Engineer: The target is eukaryotic translation initiation factor 5A from Aspergillus, and what stands out at the site is a tryptophan that much of the binder gathers around. Here are the two starting sequences.

Target: MPTRYSAGHGEYFPRSEDRKENDHTFDEENAVKPVTWSEKSSDLRKNAYIIIEGRPCKVVDISVEESRAMTQVKGVDIFTGRQLEMEFLPDHSVDIPAVRCLEYQLINVDEGFLNLVTQDWVAKDDVKVPVGDIGNQITSDFDAGKDVLVTVVSAMGEEAAVGCKESQKVHKVSYLT

Starting binder: PNSDFFRNILKEVRKYMYKFYREMFRKLREIPDLSESDKEEIGENILKRMKKFDKMFKKFLKEL

Predicted complex (target, then binder):
């Protein structure tokens, strides 16, 4: 997509400034979110995300071992479900993954792949039908003629379908009020 | 055996129709000077027609 249309300026954008929005047209601190970043362990909370052994994990337990003055964190790998643990000193720097959770409209299932479309009408065809109960539910609901929304989680270059639900007609309700 | 052959042809037709609707979504995104509300309305209409076609297609396959 040409950047001049997305910027709404209507004129040519200088490339040297990354004129996409120039430095002033968007929130600089939040303009580009890194794939990972570091935070102090004292800021870590249950249900937050953390990288353990190179894996994106959701924190399920944080405890302090008083005899060693060490903090223990237990996490669950968001893709595999494997439990992982990490120990650190108070105020240690820990790595945080960017985790995205998006819903897509399912429009077809083709040779083990989900054919999805975004709310911006972008096709996404590279997500595999997950193995197990979720994949069976997606396929069964779709074959039954239901309007299926698929939840896809992305982190650190990995992506998987993790849930589904029947679509609701939110847009049509909005137009009628 | 004739039913299986016809069923396979219909599966291929379904794949082709899906590719056709996917191209319609792509071309919708490429229309210049279309407001976001018009784009959403057209996209929802395309999606609605595709879902109707898919339901009719699945019903036809069940009747084989």
């Amino acid at each position: 997509m040409p950047t001049r249309y997305s910027a709404g300026h209507g004129e040519y954008f200088p490339r040297s400034e990354d004129r996409k929005e120039n430095d002033h047209t968007f929130d600089e601190e939040n303009a580009v979110k890194p794939v990972t970043w570091s935070e102090k362990s004292s800021d870590l909370r249950k249900n937050a995300y953390i990288i353990i052994e190179g894996r994106p994990c959701k924190v399920v337990d944080i405890s302090v071992e008083e005899s060693r003055a060490m903090t223990q964190v237990k996490g669950v790998d968001i893709f595999t479900g494997r439990q992982l643990e990490m120990e650190f000193l108070p105020d240690h720097s820990v790595d945080i993954p960017a985790v995205r959770c998006l819903e897509y409209q399912l429009i077809n299932v083709d040779e083990g792949f989900l054919n999805l479309v975004t709310q911006d009408w972008v096709a996404k065809d590279d997500v595999k039908v997950p193995v197990g109960d979720i994949g069976n539910q997606i396929t069964s609901d779709f074959d039954a003629g239901k309007d299926v929304l698929v939840t896809v989680v992305s982190a650190m270059g990995e992506e998987a379908a993790v849930g589904c639900k029947e679509s609701q007609k939110v847009h049509k309700v909005s137009y009628l009020t | 055996p004739n039913s299986d052959f016809f069923r396979n042809i219909l599966k291929e037709v379904r794949k082709y129709m899906y590719k056709f609707y996917r191209e319609m979504f792509r071309k919708l995104r490429e229309i210049p000077d279309l407001s976001e509300s018009d784009k959403e309305e057209i996209g929802e209409n395309i999606l609605k027609r595709m879902k109707k076609f898919d339901k009719m297609f699945k019903k036809f396959l069940k009747e084989l």

How does the starting binder sit on that tryptophan?

Analyst: It is the target's Trp121. The binder is a 64-residue minibinder that uses two helices. From helix 1, Phe25, Leu28 and Arg29 lie against Trp121; from helix 2, Glu44 and Leu47 do. Around this patch the contacts are more polar. Binder Lys15 pairs with target Asp110 and Glu111, Arg22 with Asp125, and Lys51 with Asp147. Structures and outcomes alike are computed, not measured, so real binding could differ from what is said here.

Engineer: The starting binder is the reference, then. The first mutation is Lys19Arg, in helix 1. Lys19 has no lasting contact with the target. Is this variant predicted to improve on the reference?

Analyst: No, the two are predicted to be roughly equal, and the reference stays. The new arginine isn't placed reliably, so no contact can be read from it. Both side chains are long and positively charged, which probably explains why so little changes.

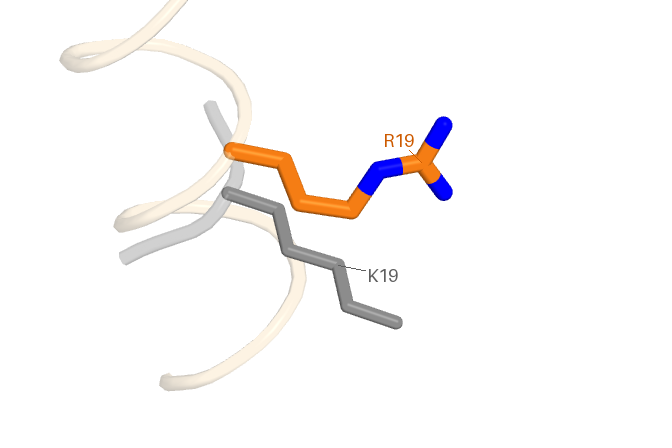
Close-up of Lys19Arg, with the old side chain in gray and the new one in orange; target residues are blue in these close-ups, but none is near enough to be drawn here. Only one of the repeated predictions is pictured each time, with dashes for its possible hydrogen bonds; some don't hold up in repeat predictions, and the text doesn't count them.

Engineer: Next is Glu40Leu, in helix 2. Glu40 only grazes the target's Trp121. Would swapping the reference for this variant improve our hit?

Analyst: No, the model expects a lateral change, so the reference is kept. Leu40 makes only light contact with Gln119 and Trp121, while the backbone of neighboring Lys39 gains a hydrogen bond to Trp121. A greasy side chain probably adds little where it is hardly covered.

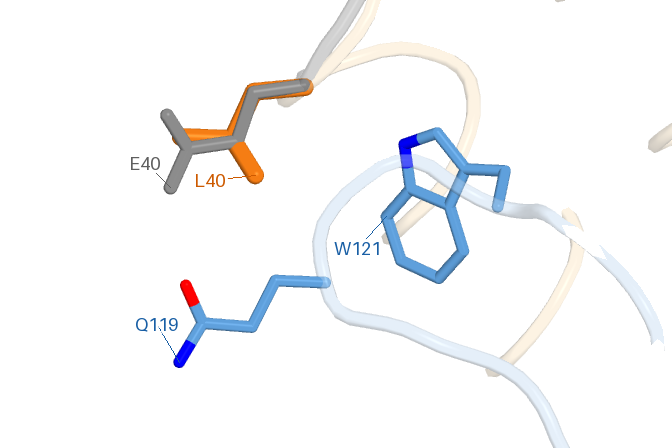
Close-up of Glu40Leu, the old binder laid onto the new pose, with target residues Gln119 and Trp121.

Engineer: Glu44Ser is also in helix 2. Glu44 rests against Trp121. What is its impact on binding strength?

Analyst: Predicted binding strength is unaffected, and the reference doesn't change. Ser44 has no dependable position in the model, so its contacts can't be described. Trp121 has several other binder neighbors, which may be why losing the glutamate costs nothing visible.

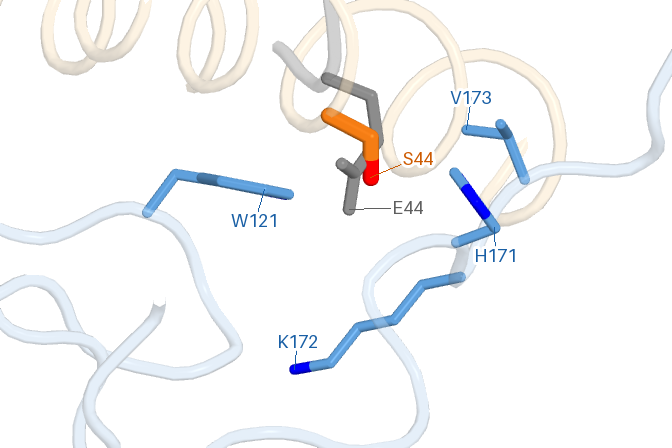
Close-up of Glu44Ser, with target residues Trp121, His171, Lys172 and Val173.

Engineer: Arg22Phe is in the middle of helix 1. Arg22 lies against the target's Ala123 and forms a salt bridge with Asp125. Does the mutation tighten or loosen the modelled complex?

Analyst: It tightens the complex, and by a large predicted margin, so this variant becomes the reference. Phe22 now reaches Ile107, Asn115, Leu116, Val117, Ala123 and Asp125. The binder also shifts: Phe25 gains Ile107, Tyr18 moves from Ile107 and Asn115 to Phe142, and Arg26 takes up a salt bridge with Asp125. Lys15 loses its pairing with Glu111. The likely reason is that an aromatic ring suits this mostly hydrophobic patch better than a charged chain does.

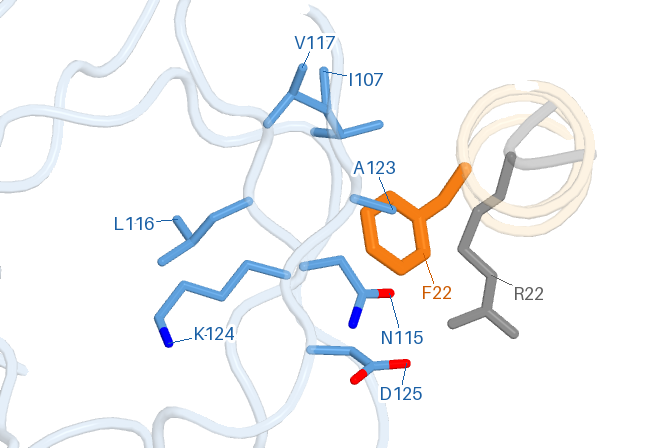
Close-up of Arg22Phe, with target residues Ile107, Asn115, Leu116, Val117, Ala123, Lys124 and Asp125.

Engineer: With Phe22 in place, the next mutation is Arg26Ser, one turn further along helix 1. Arg26 holds the salt bridge with Asp125. Would this variant hurt the binder's grip?

Analyst: Yes, it is predicted to weaken binding, so the reference keeps Arg26. Ser26 only brushes Ala123, and the pose shifts, with Leu28 gaining contact with Trp121. Serine is short and uncharged, so the lost pairing with Asp125 is the probable cause.

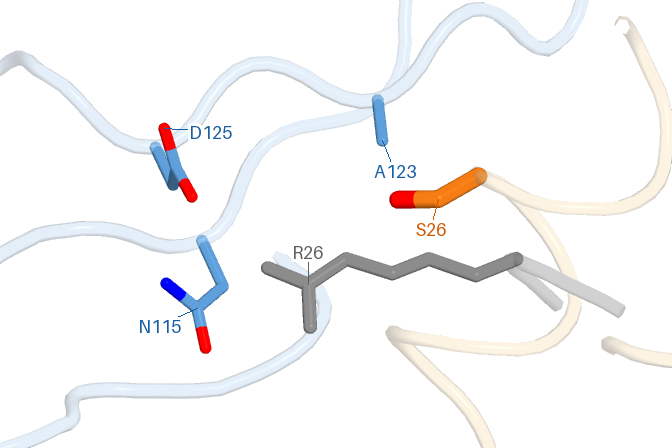
Close-up of Arg26Ser, with target residues Asn115, Ala123 and Asp125.

Engineer: Arg14Trp is near the start of helix 1. Arg14 lightly touches the target's Phe142 and Asp143. Is the variant predicted to beat the reference?

Analyst: No, it is a predicted step backward, and Arg14 stays. Trp14 finds no lasting contact. Elsewhere, Leu28 gains Trp121, while Arg29 loses a hydrogen bond to the backbone of Ala123. The mutation removes a positive charge close to the acidic Asp143, which may be part of the cost.

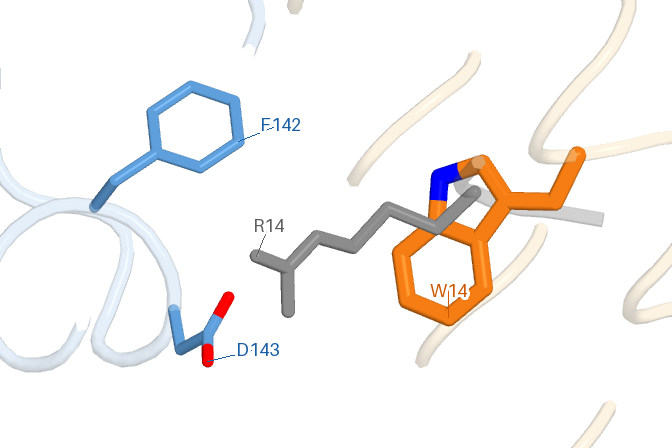
Close-up of Arg14Trp, with target residues Phe142 and Asp143.

Engineer: Back in helix 2, Glu40Pro. In the present reference, Glu40 lies against Trp121. Would this swap give us a better hit?

Analyst: No, it is predicted to be a sideways move, and the reference stands. The backbone at Pro40 makes a hydrogen bond to Trp121, while Arg29 loses its bond to the backbone of Ala123. One polar contact appears and another goes, which is consistent with an even result.

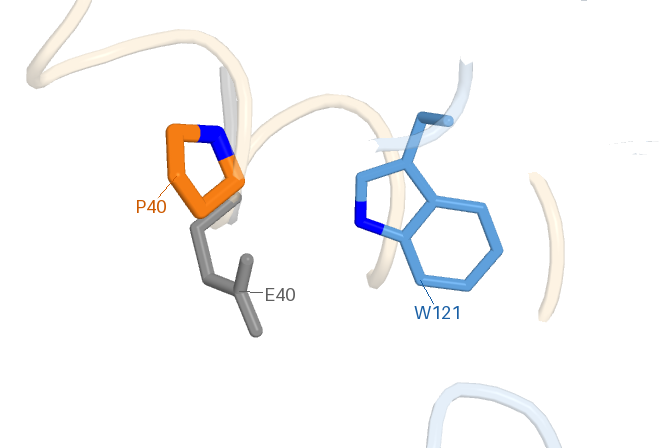
Close-up of Glu40Pro, with target residue Trp121.

Engineer: The same position again, now Glu40Ser, replacing the same contact with Trp121. What happens to binding strength?

Analyst: It is predicted to hold level, so Glu40 remains in the reference. The backbone at Ser40 bonds to Trp121, and Arg29 switches its hydrogen bond from the backbone of Ala123 to that of Asp120. Leucine, proline and serine all come out even here, so the position seems to ask little of its side chain.

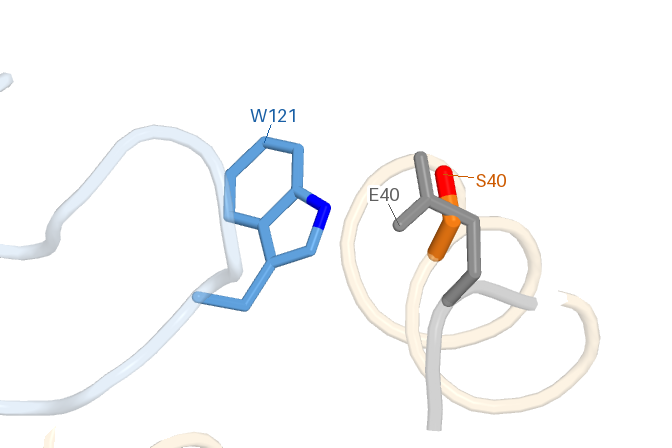
Close-up of Glu40Ser, with target residue Trp121.

Engineer: Lys58Leu is toward the end of helix 2. Lys58 rests on the target's Gly145. Does the mutation tighten or loosen the modelled complex?

Analyst: It tightens the complex, a plain predicted gain, and Leu58 joins Phe22 in the reference. The new contacts are slight, though: Leu58 just meets Asp143, Ala144 and Gly145, while Lys51 now lies against Asp147. These contacts don't fully explain the gain. One possibility is that an uncharged side chain sits more easily beside Ala144 and Gly145.

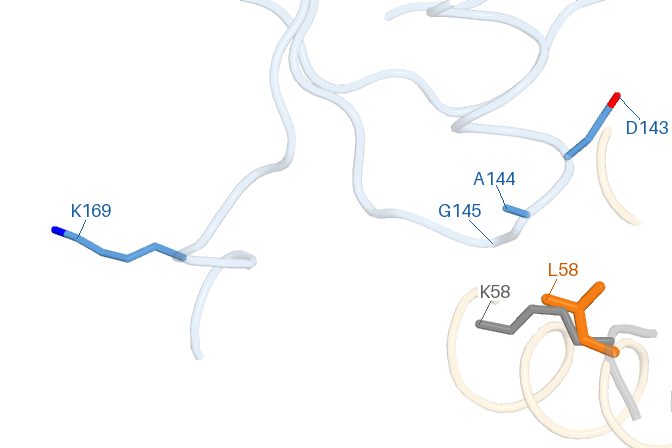
Close-up of Lys58Leu, with target residues Asp143, Ala144, Gly145 and Lys169.

Engineer: Phe22Leu returns to the middle of helix 1. Phe22 touches Ile107, Asn115, Leu116, Ala123 and Asp125. Would this variant hurt the grip on the target?

Analyst: Yes, it is predicted to weaken binding severely, and Phe22 is retained. The model gives Leu22 no trustworthy placement, so no replacement contacts can be named. Leucine is still hydrophobic but is smaller and has no ring, so hydrophobicity alone doesn't seem to be enough here.

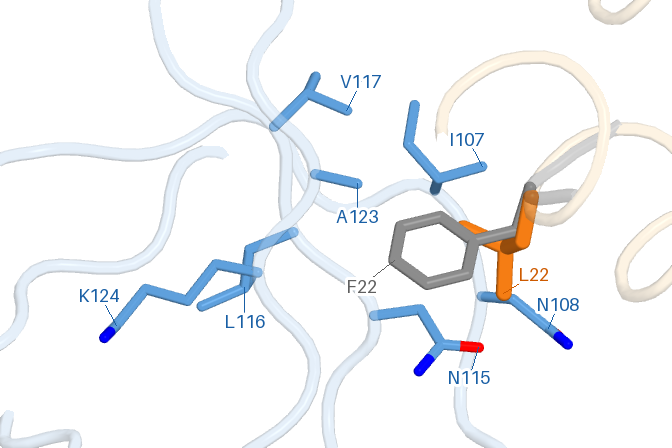
Close-up of Phe22Leu, the variant laid onto the reference's pose, with target residues Ile107, Asn108, Asn115, Leu116, Val117, Ala123 and Lys124.

Engineer: And Phe22Ile, giving up the same set of contacts? Is that predicted to be an improvement on the reference?

Analyst: No, it is a large predicted step backward, and the reference is unchanged. Ile22 can't be placed with confidence either. Like leucine, isoleucine lacks the size and the aromatic ring of phenylalanine, which fits the similar result.

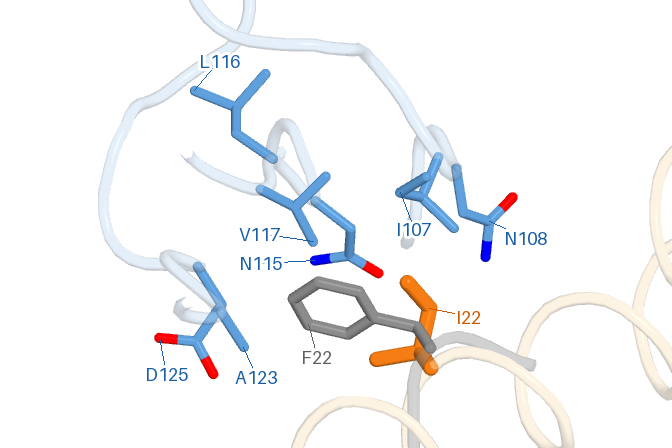
Close-up of Phe22Ile, the variant laid onto the reference's pose, with target residues Ile107, Asn108, Asn115, Leu116, Val117, Ala123 and Asp125.

Engineer: Tyr18Leu is one turn before Phe22. Tyr18 sits against the target's Asn108 and Phe142. Would swapping it in improve our hit?

Analyst: Yes, a plain improvement is predicted, and Leu18 enters the reference alongside Phe22 and Leu58. Leu18 keeps both contacts. Around it, Arg14 leaves Asp143 and settles on Phe142, the backbone of Lys15 bonds to Asn108, and Lys19 comes to rest on Asp110. Tyr18 shows no hydrogen bond in the previous reference, so its hydroxyl may have been a polar group with little to gain there.

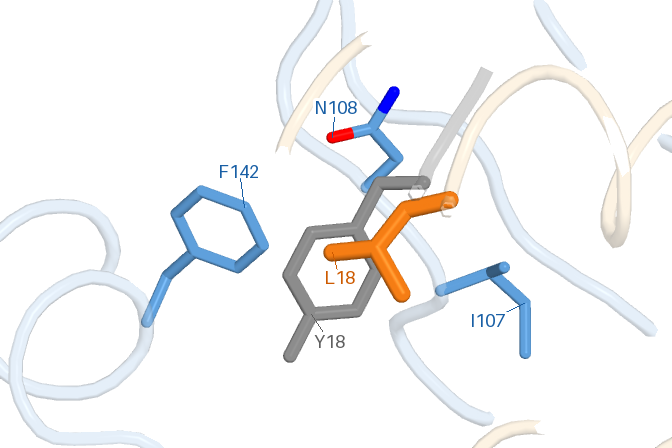
Close-up of Tyr18Leu, with target residues Ile107, Asn108 and Phe142.

Engineer: Arg14Leu now. In this reference Arg14 lies against Phe142 and its side chain hydrogen-bonds to that residue's backbone. What is the impact on binding strength?

Analyst: Binding strength is predicted to decrease, so Arg14 stays. Leu14 has no lasting contact, and Arg29 comes away from Trp121. Leucine can't replace the side-chain hydrogen bond or the charge, a likely source of the loss.

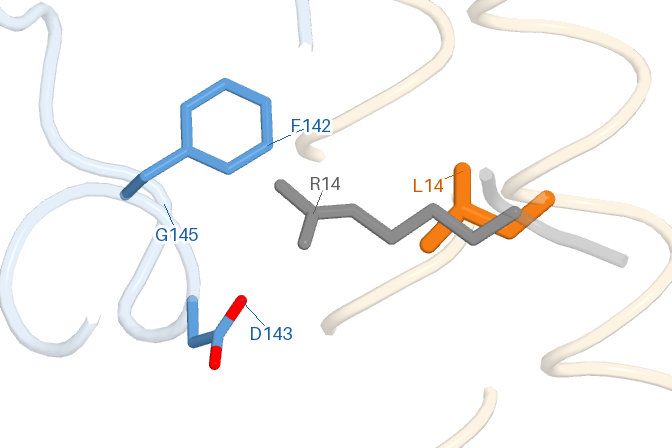
Close-up of Arg14Leu, with target residues Phe142, Asp143 and Gly145.

Engineer: Lys51Arg, in helix 2. Lys51 lies against Asp147 and forms a salt bridge with it. Does the modelled complex tighten or loosen?

Analyst: Neither; it is predicted to be about as tight as before, and the reference keeps Lys51. Arg51 preserves the salt bridge and adds hydrogen bonds to Gln105 and to the backbone of Leu106. Glu40 also bonds to Trp121, but Lys19 loses Asp110 and Arg29 loses Trp121. Those losses may offset the gains.

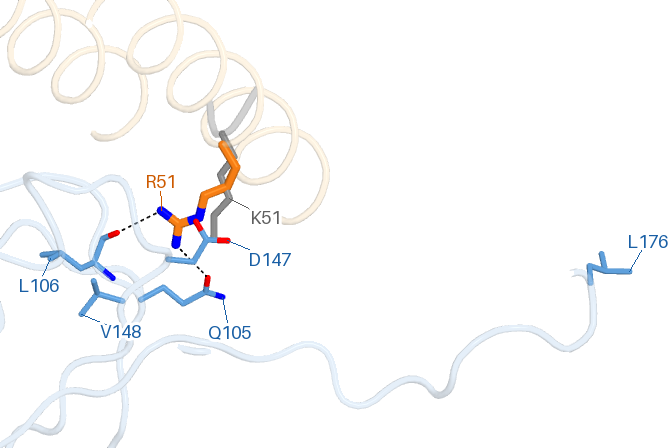
Close-up of Lys51Arg, with target residues Gln105, Leu106, Asp147, Val148 and Leu176.

Engineer: Arg29Asn is near the end of helix 1. Arg29 lies on Trp121 and Val122 and hydrogen-bonds to the backbone of Asp120. Would changing it hurt the grip?

Analyst: No, binding is predicted to hold steady, with the reference unchanged. Asn29 stays on Val122 and bonds to the backbone of Trp121. Lys39 bonds to the backbone of Asp120, and Glu40 moves onto Trp121 with a hydrogen bond. Neighbors seem to make up for the shorter side chain.

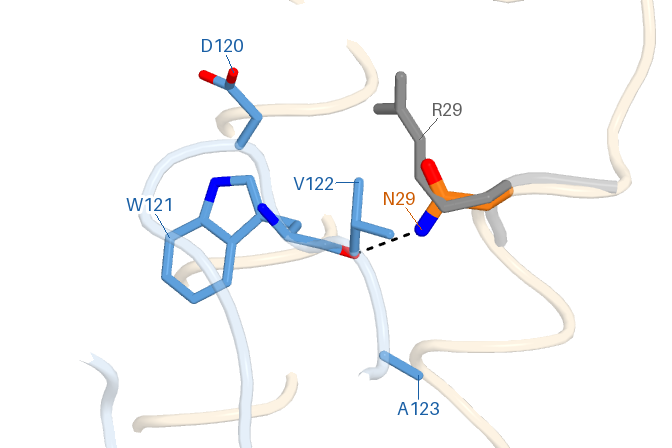
Close-up of Arg29Asn, with target residues Asp120, Trp121, Val122 and Ala123.

Engineer: Arg29Val removes the same contacts but brings in a hydrophobic side chain. Is it predicted to be better than the reference?

Analyst: No, roughly equal, so Arg29 stays. Val29 keeps only Val122, and Glu40 again covers Trp121 and bonds to it. A polar and a hydrophobic replacement both come out even, so the charge at position 29 doesn't look essential.

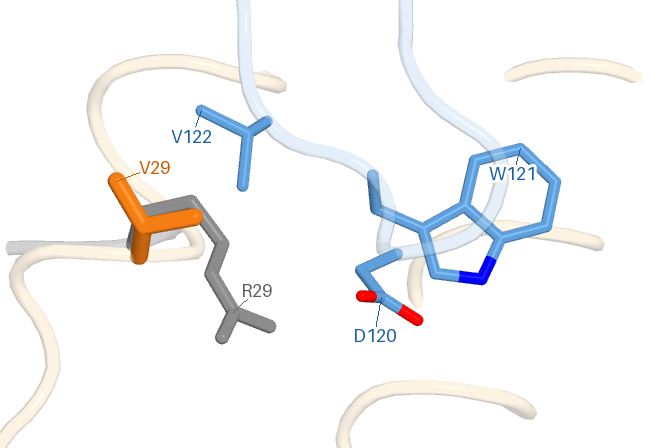
Close-up of Arg29Val, with target residues Asp120, Trp121 and Val122.

Engineer: Met50Ala, in helix 2. Met50 rests against Ile107. Would this swap improve our hit?

Analyst: No, the prediction is another even trade, and the reference holds. Ala50 is too short to keep a lasting contact. Glu40 gains Trp121, Leu47 gains Gln105, and Arg29 loses Trp121. Phe22 and Phe25 also contact Ile107 in the reference, which may make Met50 dispensable.

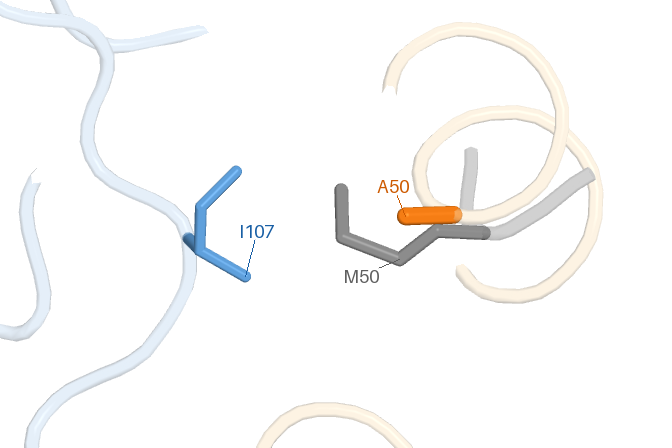
Close-up of Met50Ala, with target residue Ile107.

Engineer: Leu18Pro, back in helix 1. Leu18 touches Asn108 and Phe142. What does the mutation do to binding strength?

Analyst: Predicted binding strength is unaffected, and Leu18 is kept. Pro18 holds both contacts, but Arg14 comes off Phe142 and bonds to the backbone of Asp143 instead, and Lys15 loses its backbone bond to Asn108. Arg29 gains a bond to the backbone of Ala123, and Leu47 gains Gln105. Proline usually disfavors the middle of a helix, so this even result deserves caution.

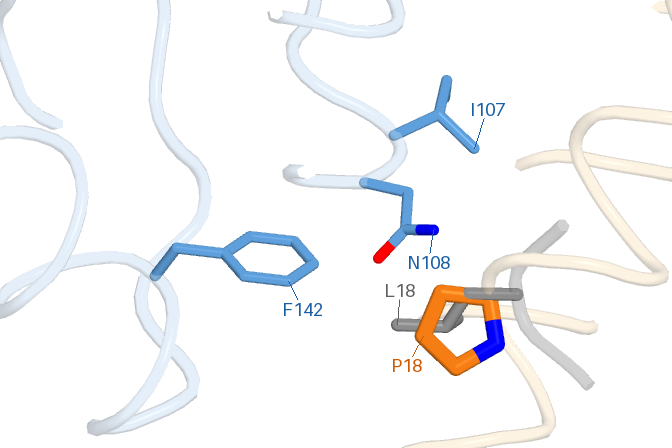
Close-up of Leu18Pro, with target residues Ile107, Asn108 and Phe142.

Engineer: Which design ends up as the overall best?

Analyst: The one carrying Arg22Phe/Tyr18Leu/Lys58Leu, predicted to be far better than the starting binder.

Final binder: PNSDFFRNILKEVRKYMLKFYFEMFRKLREIPDLSESDKEEIGENILKRMKKFDKMFLKFLKEL

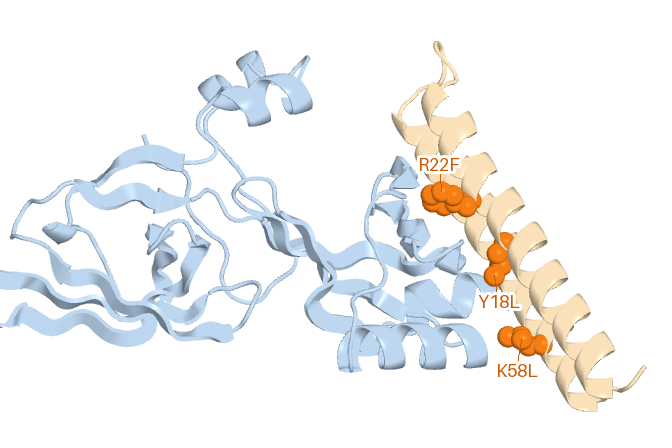
The whole final complex, with the target in pale blue, the binder in pale orange and the side chains that differ from the start as orange spheres.

Engineer: So what does this target want from a binder?

Analyst: Above all, the predictions favor a phenylalanine at binder position 22, set among Ile107, Asn115, Leu116, Val117 and Ala123. Arginine, leucine and isoleucine all fare far worse there, so avoid a charge or a smaller aliphatic chain. Next to it, keep a positive charge at position 26 to face Asp125; serine loses ground. Keep arginine at 14 too, near Phe142 and Asp143, since both tryptophan and leucine are predicted to be worse.

At 18, leucine is favored over tyrosine against Asn108 and Phe142; proline ties with it, but is a risky choice in a helix. At 58, leucine is favored over lysine, though the contacts only partly show why. At 51, either lysine or arginine can pair with Asp147; an uncharged residue is untested.

Trp121 wants company, but it isn't fussy about every neighbor. Phe25, Leu28 and Leu47 all touch it and were never changed, so keeping them is sensible rather than proven. Positions 19, 29, 40, 44 and 50 tolerate the changes tried, which leaves them free for other needs, such as solubility.